# Designing an antibody Fv against a fungal Arf-GAP domain-containing protein

The target, an Arf-GAP domain-containing protein from Fungi incertae sedis: MSERQSKSVQDRHERMLNEIVKQPGNEHCADCGSKNPRWASYSLGVFLCIRCAGIHRKMGTHISKVKSITMDQWTSEQIEVSSAK

The starting Fv, numbered sequentially along each chain: VH: EVQLQESGPSLVKPSQTLSLTCSVTGDIEHVGRISWIRKFPGNKLEYMGYIAVDGNTFYHPSLKSRISITRDTSKNQYYLQLNSVTTEDTATYYCASGGLAVWGAGTTVTVSS VL: DIVLTQSPATLSVTPGDSVSLSCRASQSVRMLLHWYQQKSHESPRLLIKYALARESGIPSRFSGSGSGTDFTLSINSVETEDFGMYFCQQRGSYPYTFGGGTKLEIK

Here is the predicted structure of the unmutated complex.
């Protein structure tokens, strides 16, 4: 279990996520296709709009674990899963 | 809920352009992206591409030189064009919304002289 | 392109039997694997998304398992309306691809 990340690590991780979301196929919600998703399933490695992220929460954490790209802290492992294509 | 229906010609001659329409009714605010998928004789499915809610498109690399997916949001219609068809493009064509949970009924297109 | 190989190609069963349909990917698709049913003269119907999650309205006798490259669709106690084609689809890598299908038919 990690402590709160340093500010420089958080800034680097946010930059990495912003570059990943710009990749083809990530600019739109994986489920509905809405523009500019600001949520993600960090267990499935897909980007989601807020509505579809809510649906994913109802599926259960054994299927999908979601959090905000901009409002939550991300680990290196979670970023790696989200960058896999 | 969203309903989708494909329409267009059932017979197209080789070298011509296949043009299909996907008409969307019902809950149009939640249609999401529209994808085109086709099923060949022998039950092989091929994902052809999509048009996203902002108009951006993705095309299967093998089709990129011949395919165009467009839309008219005022009519809630989405269009597939496939240029320079051959008999190998004979298939049932489907449109599907969002995460491919809602599909149209499909329209069968035969490419033959 | 990721190749999805479904086996068996045809599965002949009696209603009430329990069956498993296999889908194997040529490289990992993680959990981005979905299952569809298509009956004669119908469009495909989404059964299972993300390898494990039943779509709304899908009977509980359908379940999915697996991850990475090896996936299974299970049908516990096949009913007469279950006969038809079953396809897996991956969305882990472009281009998205479908498996060749398994035909579930009455013995």
């Amino acid at each position: 279990m990690s402590e709160r990340q340093s500010k420089s690590v958080q800034d680097r991780h946010e930059r990495m996520l912003n570059e990943i979301v710009k990749q083809p196929g990530n600019e739109h919600c994986a489920d509905c296709g809405s523009k500019n998703p600001r949520w993600a399933s960090y267990s499935l490695g897909v980007f989601l709009c807020i509505r579809c992220a809510g649906i994913h929460r109802k599926m259960g954490t054994h299927i999908s674990k979601v959090k905000s790209i901009t409002m939550d802290q991300w680990t290196s492992e979670q970023i790696e899963v989200s960058s896999a294509k | 809920e969203v309903q989708l229906q494909e329409s267009g010609p059932s017979l197209v001659k080789p070298s011509q352009t296949l043009s299909l329409t996907c008409s969307v009714t019902g809950d149009i605010e939640h249609v999401g992206r529209i994808s085109w998928i086709r099923k060949f004789p022998g039950n092989k499915l091929e994902y052809m591409g999509y048009i996203a809610v902002d108009g951006n498109t993705f095309y299967h690399p093998s089709l990129k030189s011949r395919i165009s997916i467009t839309r008219d949001t005022s009519k809630n219609q989405y269009y597939l064009q496939l240029n320079s068809v051959t008999t190998e493009d004979t298939a049932t064509y489907y449109c599907a919304s969002g995460g491919l949970a809602v599909w149209g009924a499909g329209t069968t297109v035969t490419v033959s002289s | 392109d990721i190749v999805l190989t479904q086996s068996p190609a045809t599965l002949s069963v009696t209603p009430g039997d329990s069956v498993s349909l296999s889908c194997r990917a040529s490289q990992s698709v993680r959990m981005l694997l979905h299952w569809y049913q298509q009956k004669s003269h119908e469009s495909p119907r989404l059964l299972i998304k993300y390898a494990l999650a039943r779509e709304s309205g899908i009977p509980s006798r359908f379940s999915g398992s697996g991850s990475g490259t090896d996936f299974t669709l299970s049908i516990n106690s096949v009913e007469t309306e279950d006969f038809g084609m079953y396809f897996c689809q991956q969305r882990g890598s472009y281009p998205y691809t479908f498996g060749g299908g398994t035909k579930l038919e009455i013995k």

None of these binders was made or tested, and all structures and binding effects are predictions.

## The light chain loops and their heavy chain neighbors

Q: What does VH D54N + VL R30E do to the starting design?

A: It is predicted to impair binding severely. Originally, VH Asp54 in CDR-H2 hydrogen bonds to target His28 and lies against Lys35, while VL Arg30 in CDR-L1 hydrogen bonds to the backbone of target Leu44, Val81 and Ala84. The mutant cannot be placed reliably on the target. Asn removes a negative charge near a lysine, and Glu cannot donate Arg's hydrogen bonds, so either could be responsible. The starting design remains the current lead.

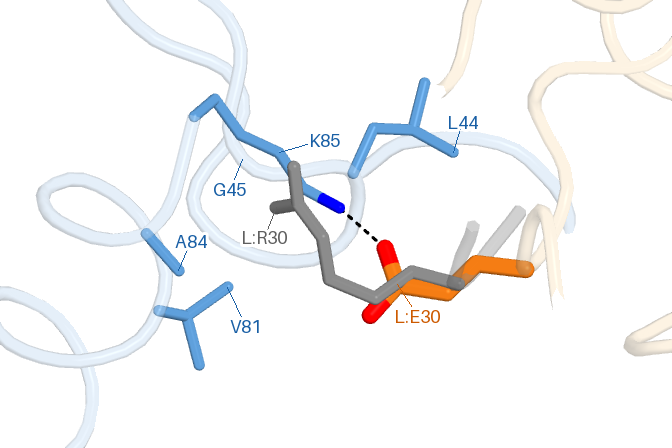
VL R30E, with the old side chain gray, the new one orange, and target residues including Leu44, Val81 and Ala84 blue. Here and below, any dashes link polar atoms that lie close in one sampled model; the discussion ignores those that don't recur across predictions.

Q: How does VL K49G + VL G92R compare?

A: Predicted binding is essentially unchanged, and neither substitution is kept. Framework residue VL Lys49 only grazes target Met59, and Gly loses that contact. In CDR-L3, VL Arg92 brushes target Lys85 just as Gly did. Both positions seem peripheral.

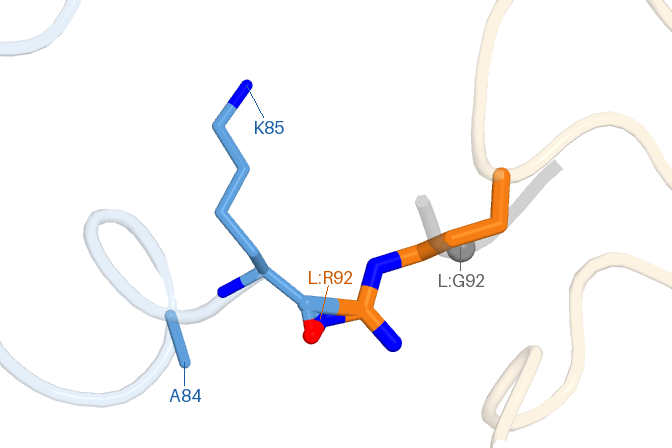
VL G92R beside target Ala84 and Lys85.

Q: What happens with VL L52F + VL A53N, in CDR-L2?

A: The pair is predicted to impair binding sharply. VL Leu52 and Ala53 both rest against target Ile63, and the mutant has no dependable binding mode. A rigid ring or a polar amide may fit this small hydrophobic patch poorly.

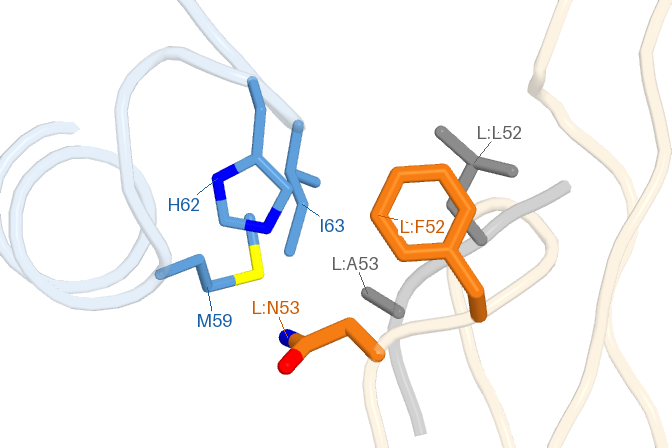
VL L52F + VL A53N near target Met59, His62 and Ile63.

Q: What about VH G99A + VL L52G?

A: The predicted effect is neutral, so the current lead stands. In CDR-H3, VH Ala99 keeps Gly's backbone-to-backbone hydrogen bond with target Asp31 and adds packing against it. VL Gly52 gives up most of Leu's contact with target Ile63, while VL Lys49 and Tyr50 settle against target Met59. Gains and losses may cancel.

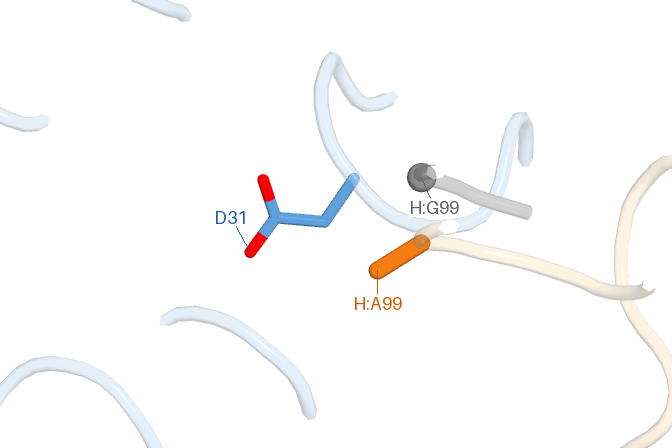
VH G99A next to target Asp31.

Q: How does VH G99H + VL Y50L fare?

A: Predicted binding is greatly impaired. In the current lead, VL Tyr50 of CDR-L2 hydrogen bonds to target Asp31 and nestles against Leu44 and His56, while VH Gly99 bonds to the Asp31 backbone. The mutant's position is uncertain. Leu lacks Tyr's hydroxyl and His may crowd the loop, so both approaches to Asp31 could suffer.

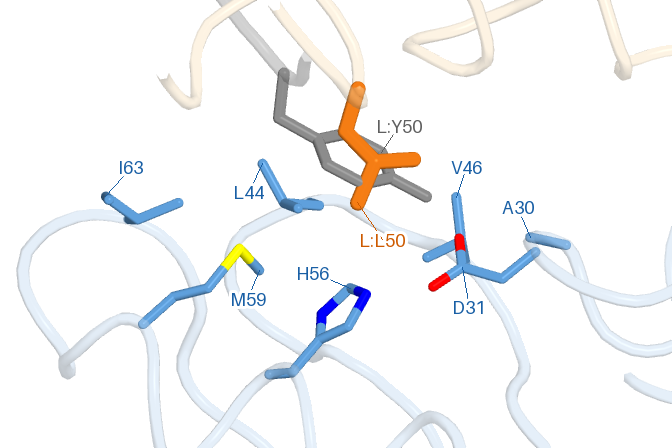
VL Y50L among target Asp31, Leu44 and His56.

Q: What is the effect of VL L52F + VL S93F?

A: This mutant is predicted to impair binding heavily. VL Ser93 in CDR-L3 has no lasting target contact, whereas VL Leu52 leans on target Ile63. No reliable complex emerges. Both mutants carrying Phe52 behave this way, suggesting too much bulk there, though neither isolates it.

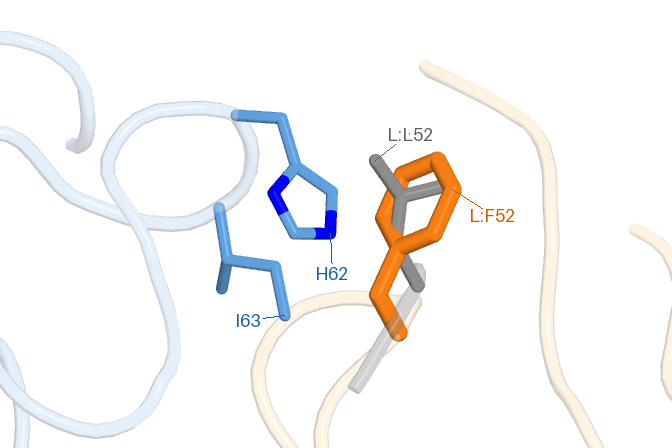
VL L52F beside target His62 and Ile63.

Q: Where does VH G99S + VL G92L land?

A: It is predicted to improve binding and becomes the current lead, carrying both substitutions forward. VH Ser99 preserves the backbone hydrogen bond to target Asp31, and VL Leu92 skims target Lys85 as Gly did. These contacts do not explain the gain. Replacing flexible glycines might steady the loops, although the earlier Ala99 and Arg92 mutants showed no net benefit.

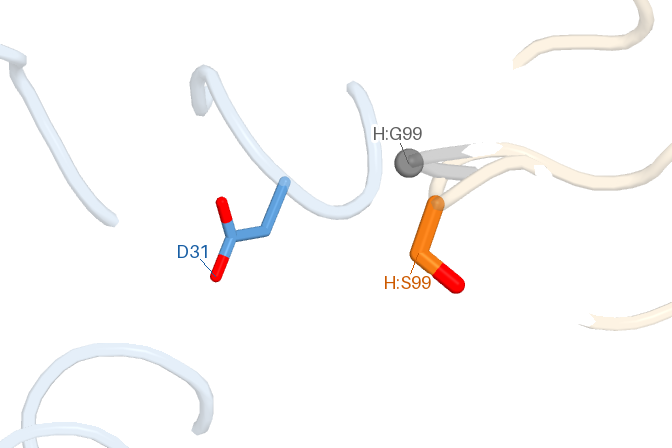
VH G99S next to target Asp31.

## Around target His28 and Asp31

Q: What follows from VH R33N + VL Y50F?

A: The pair is predicted to impair binding drastically relative to the current lead. VH Arg33 in CDR-H1 hydrogen bonds to the backbone of target Cys29 and Ala30, pairs its own backbone with Cys32, and covers Gly33. The mutant finds no convincing placement. Asn is probably too short to stand in for Arg, and Phe keeps VL Tyr50's ring but loses the hydroxyl that can bond to target Asp31.

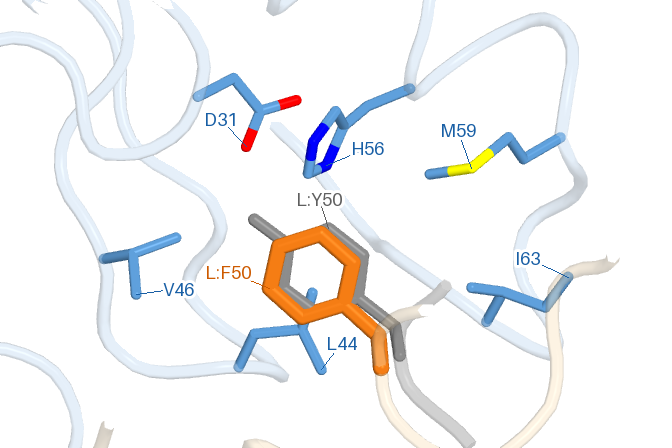
VL Y50F among target Asp31, Leu44 and His56.

Q: How does VL Y50T + VL L92E perform?

A: Predicted binding falls steeply, and the mutant's contacts cannot be read with confidence. Thr has a hydroxyl but probably lacks the reach of VL Tyr50, which spans target Asp31, Leu44 and His56. VL Leu92 only brushes target Lys85, and any attraction between Glu and that lysine fails to rescue the pair.

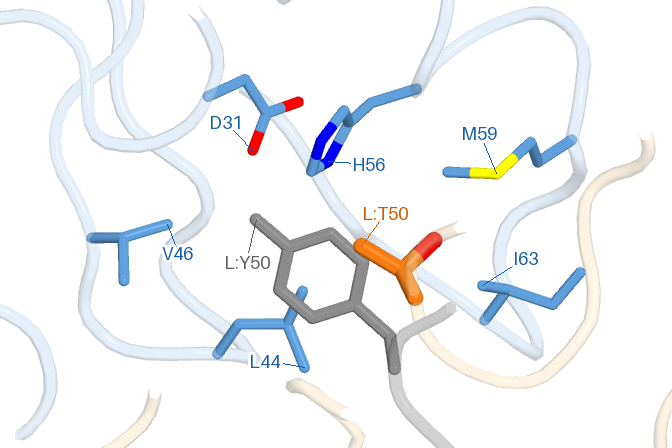
VL Y50T with target Asp31, Leu44 and His56.

Q: And VH V53P + VL Y50M?

A: A large impairment of binding is predicted. VH Val53 in CDR-H2 sits against target Ser34 and Lys35, and the mutant has no well-defined docking position. Pro may distort that loop, while Met offers neither VL Tyr50's flat ring nor its hydrogen bond to target Asp31.

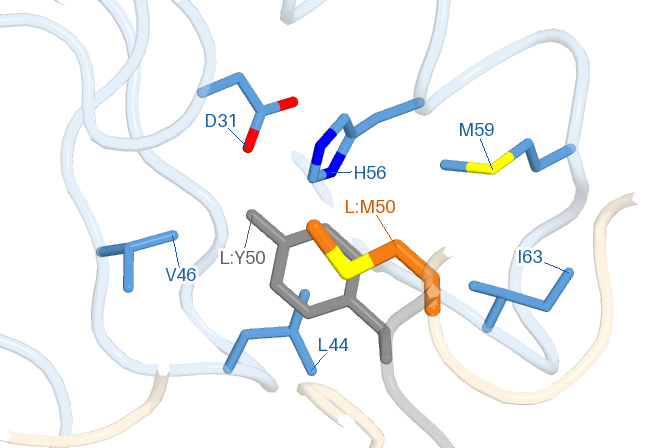
VL Y50M near target Asp31, Leu44 and His56.

Q: What comes of VH D54T + VL Y50L?

A: These substitutions are predicted to impair binding badly, leaving no trustworthy model of the complex. Thr removes VH Asp54's charge beside target His28 and Lys35, and Leu cannot reproduce VL Tyr50's bond to target Asp31. Weakening polar contacts on both chains may be too much.

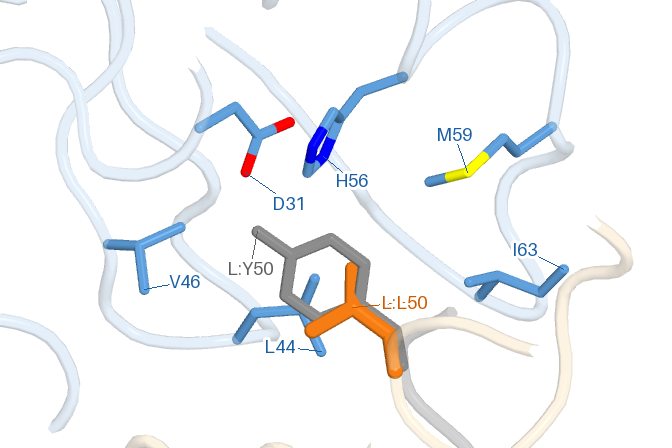
VL Y50L, laid onto the earlier design's pose, with target Asp31, Leu44 and His56.

Q: How does the design respond to VH R33K + VH D54Y?

A: The mutant is predicted to impair binding. VH Lys33 loses Arg's hydrogen bonds to target Cys29, Ala30 and Cys32, and only just reaches Gly33. VH Tyr54 still lies against target Lys35 but loses His28. VH Val53 also leaves target Ser34, and new packing between VH Ser99 and target Asp31 does not compensate. Positive charge alone seems insufficient at VH 33, where Arg's broad guanidinium group can bridge backbone carbonyls.

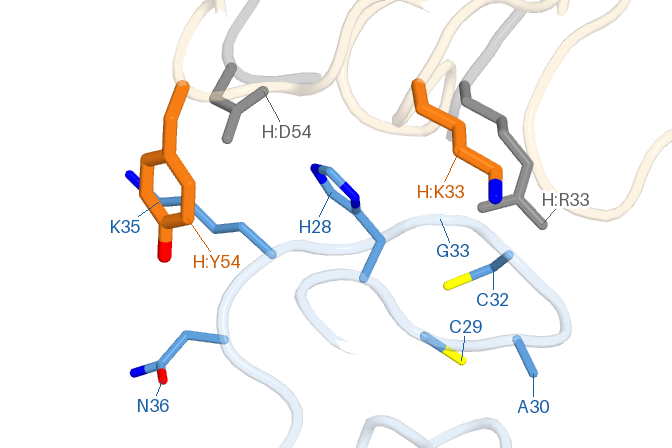
VH R33K + VH D54Y near target His28, Cys29, Ala30, Cys32, Gly33 and Lys35.

Q: What does VH R33D + VL Y50D bring?

A: It is predicted to impair binding profoundly, and no stable placement is found. Short acidic side chains replace VH Arg33's bonds to the target backbone and VL Tyr50's bond to target Asp31. Neither Asp is a good hydrogen bond donor, and both may be repelled by Asp31.

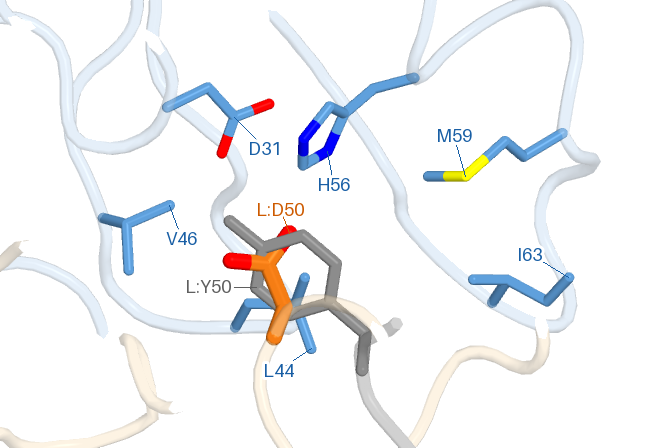
VL Y50D among target Asp31, Leu44 and His56.

Q: What is the outcome of VH R33K + VL R30D?

A: Predicted binding is strongly impaired. VH Lys33 keeps the backbone bond to target Cys32 and the contact with Gly33, but loses the bonds to Cys29 and Ala30. VL Asp30 trades Arg's hydrogen bond to the target Leu44 backbone for a salt bridge with Lys85. That bridge, at the probably mobile end of the target chain, may be a poor exchange.

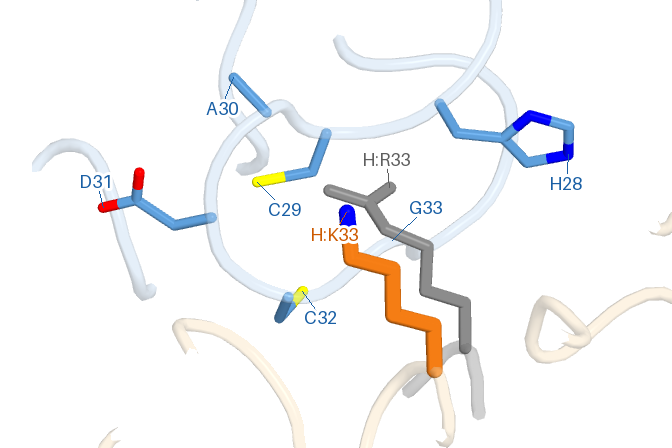
VH R33K beside target Cys29, Ala30, Cys32 and Gly33.

Q: How does VH A52T + VL Y96W turn out?

A: The pair is predicted to improve binding, and both substitutions join the current lead. VH Thr52 in CDR-H2 rests against target His28, as Ala did. In CDR-L3, neither VL Tyr96 nor Trp96 makes a persistent target contact. Elsewhere, VH Gly32 gains a backbone-to-backbone hydrogen bond with target Cys32, while VH Val53 leaves Ser34. The larger side chains may reseat the loops, but neither can be credited alone.

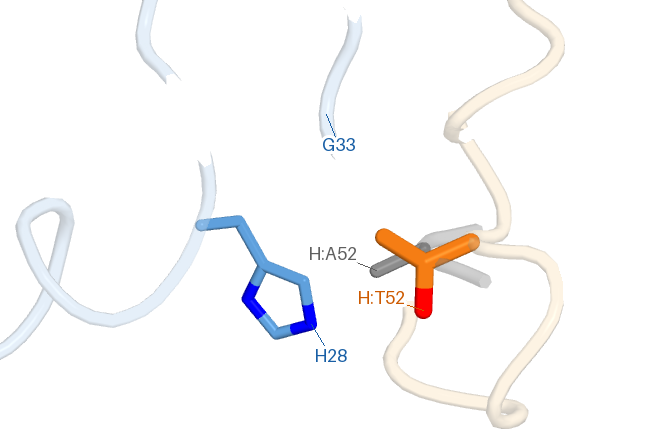
VH A52T near target His28 and Gly33.

## What the target wants

The best design overall carries VH A52T + VH G99S + VL G92L + VL Y96W: VH: EVQLQESGPSLVKPSQTLSLTCSVTGDIEHVGRISWIRKFPGNKLEYMGYITVDGNTFYHPSLKSRISITRDTSKNQYYLQLNSVTTEDTATYYCASGSLAVWGAGTTVTVSS VL: DIVLTQSPATLSVTPGDSVSLSCRASQSVRMLLHWYQQKSHESPRLLIKYALARESGIPSRFSGSGSGTDFTLSINSVETEDFGMYFCQQRLSYPWTFGGGTKLEIK

It is predicted to bind far better than the starting design, with moderate confidence in the modelled interface.

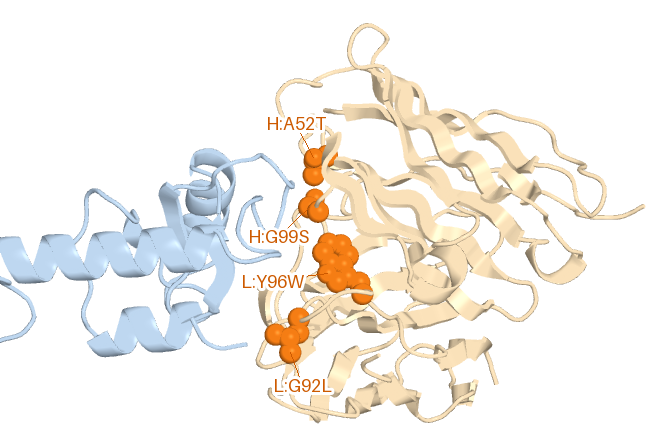
The final complex, with the target pale blue, the binder pale orange, and side chains that differ from the start as orange spheres.

Since substitutions came in pairs, lessons about single positions are inferences. The predictions favor keeping the hydrogen bonds around the target loop from His28 to Lys35. That means Arg at VH 33 for the exposed backbone, Asp at VH 54 beside His28 and Lys35, and Tyr at VL 50, with its hydroxyl for Asp31 and its ring against Leu44 and His56. They also favor Arg at VL 30 for the Leu44 backbone.

Around these anchors, the predictions favor modest side chains: Ser at VH 99, whose backbone meets target Asp31, Thr at VH 52 against His28, and Leu and Ala at VL 52 and 53 against Ile63. VL Leu92 and Trp96 accompany the predicted gains with little or no target contact.

The changes to avoid are replacing the anchors, even with similar residues, and putting acids at VH 33, VL 30 or VL 50. Bulky rings at VL 52 or VH 99 and Pro at VH 53 also look risky.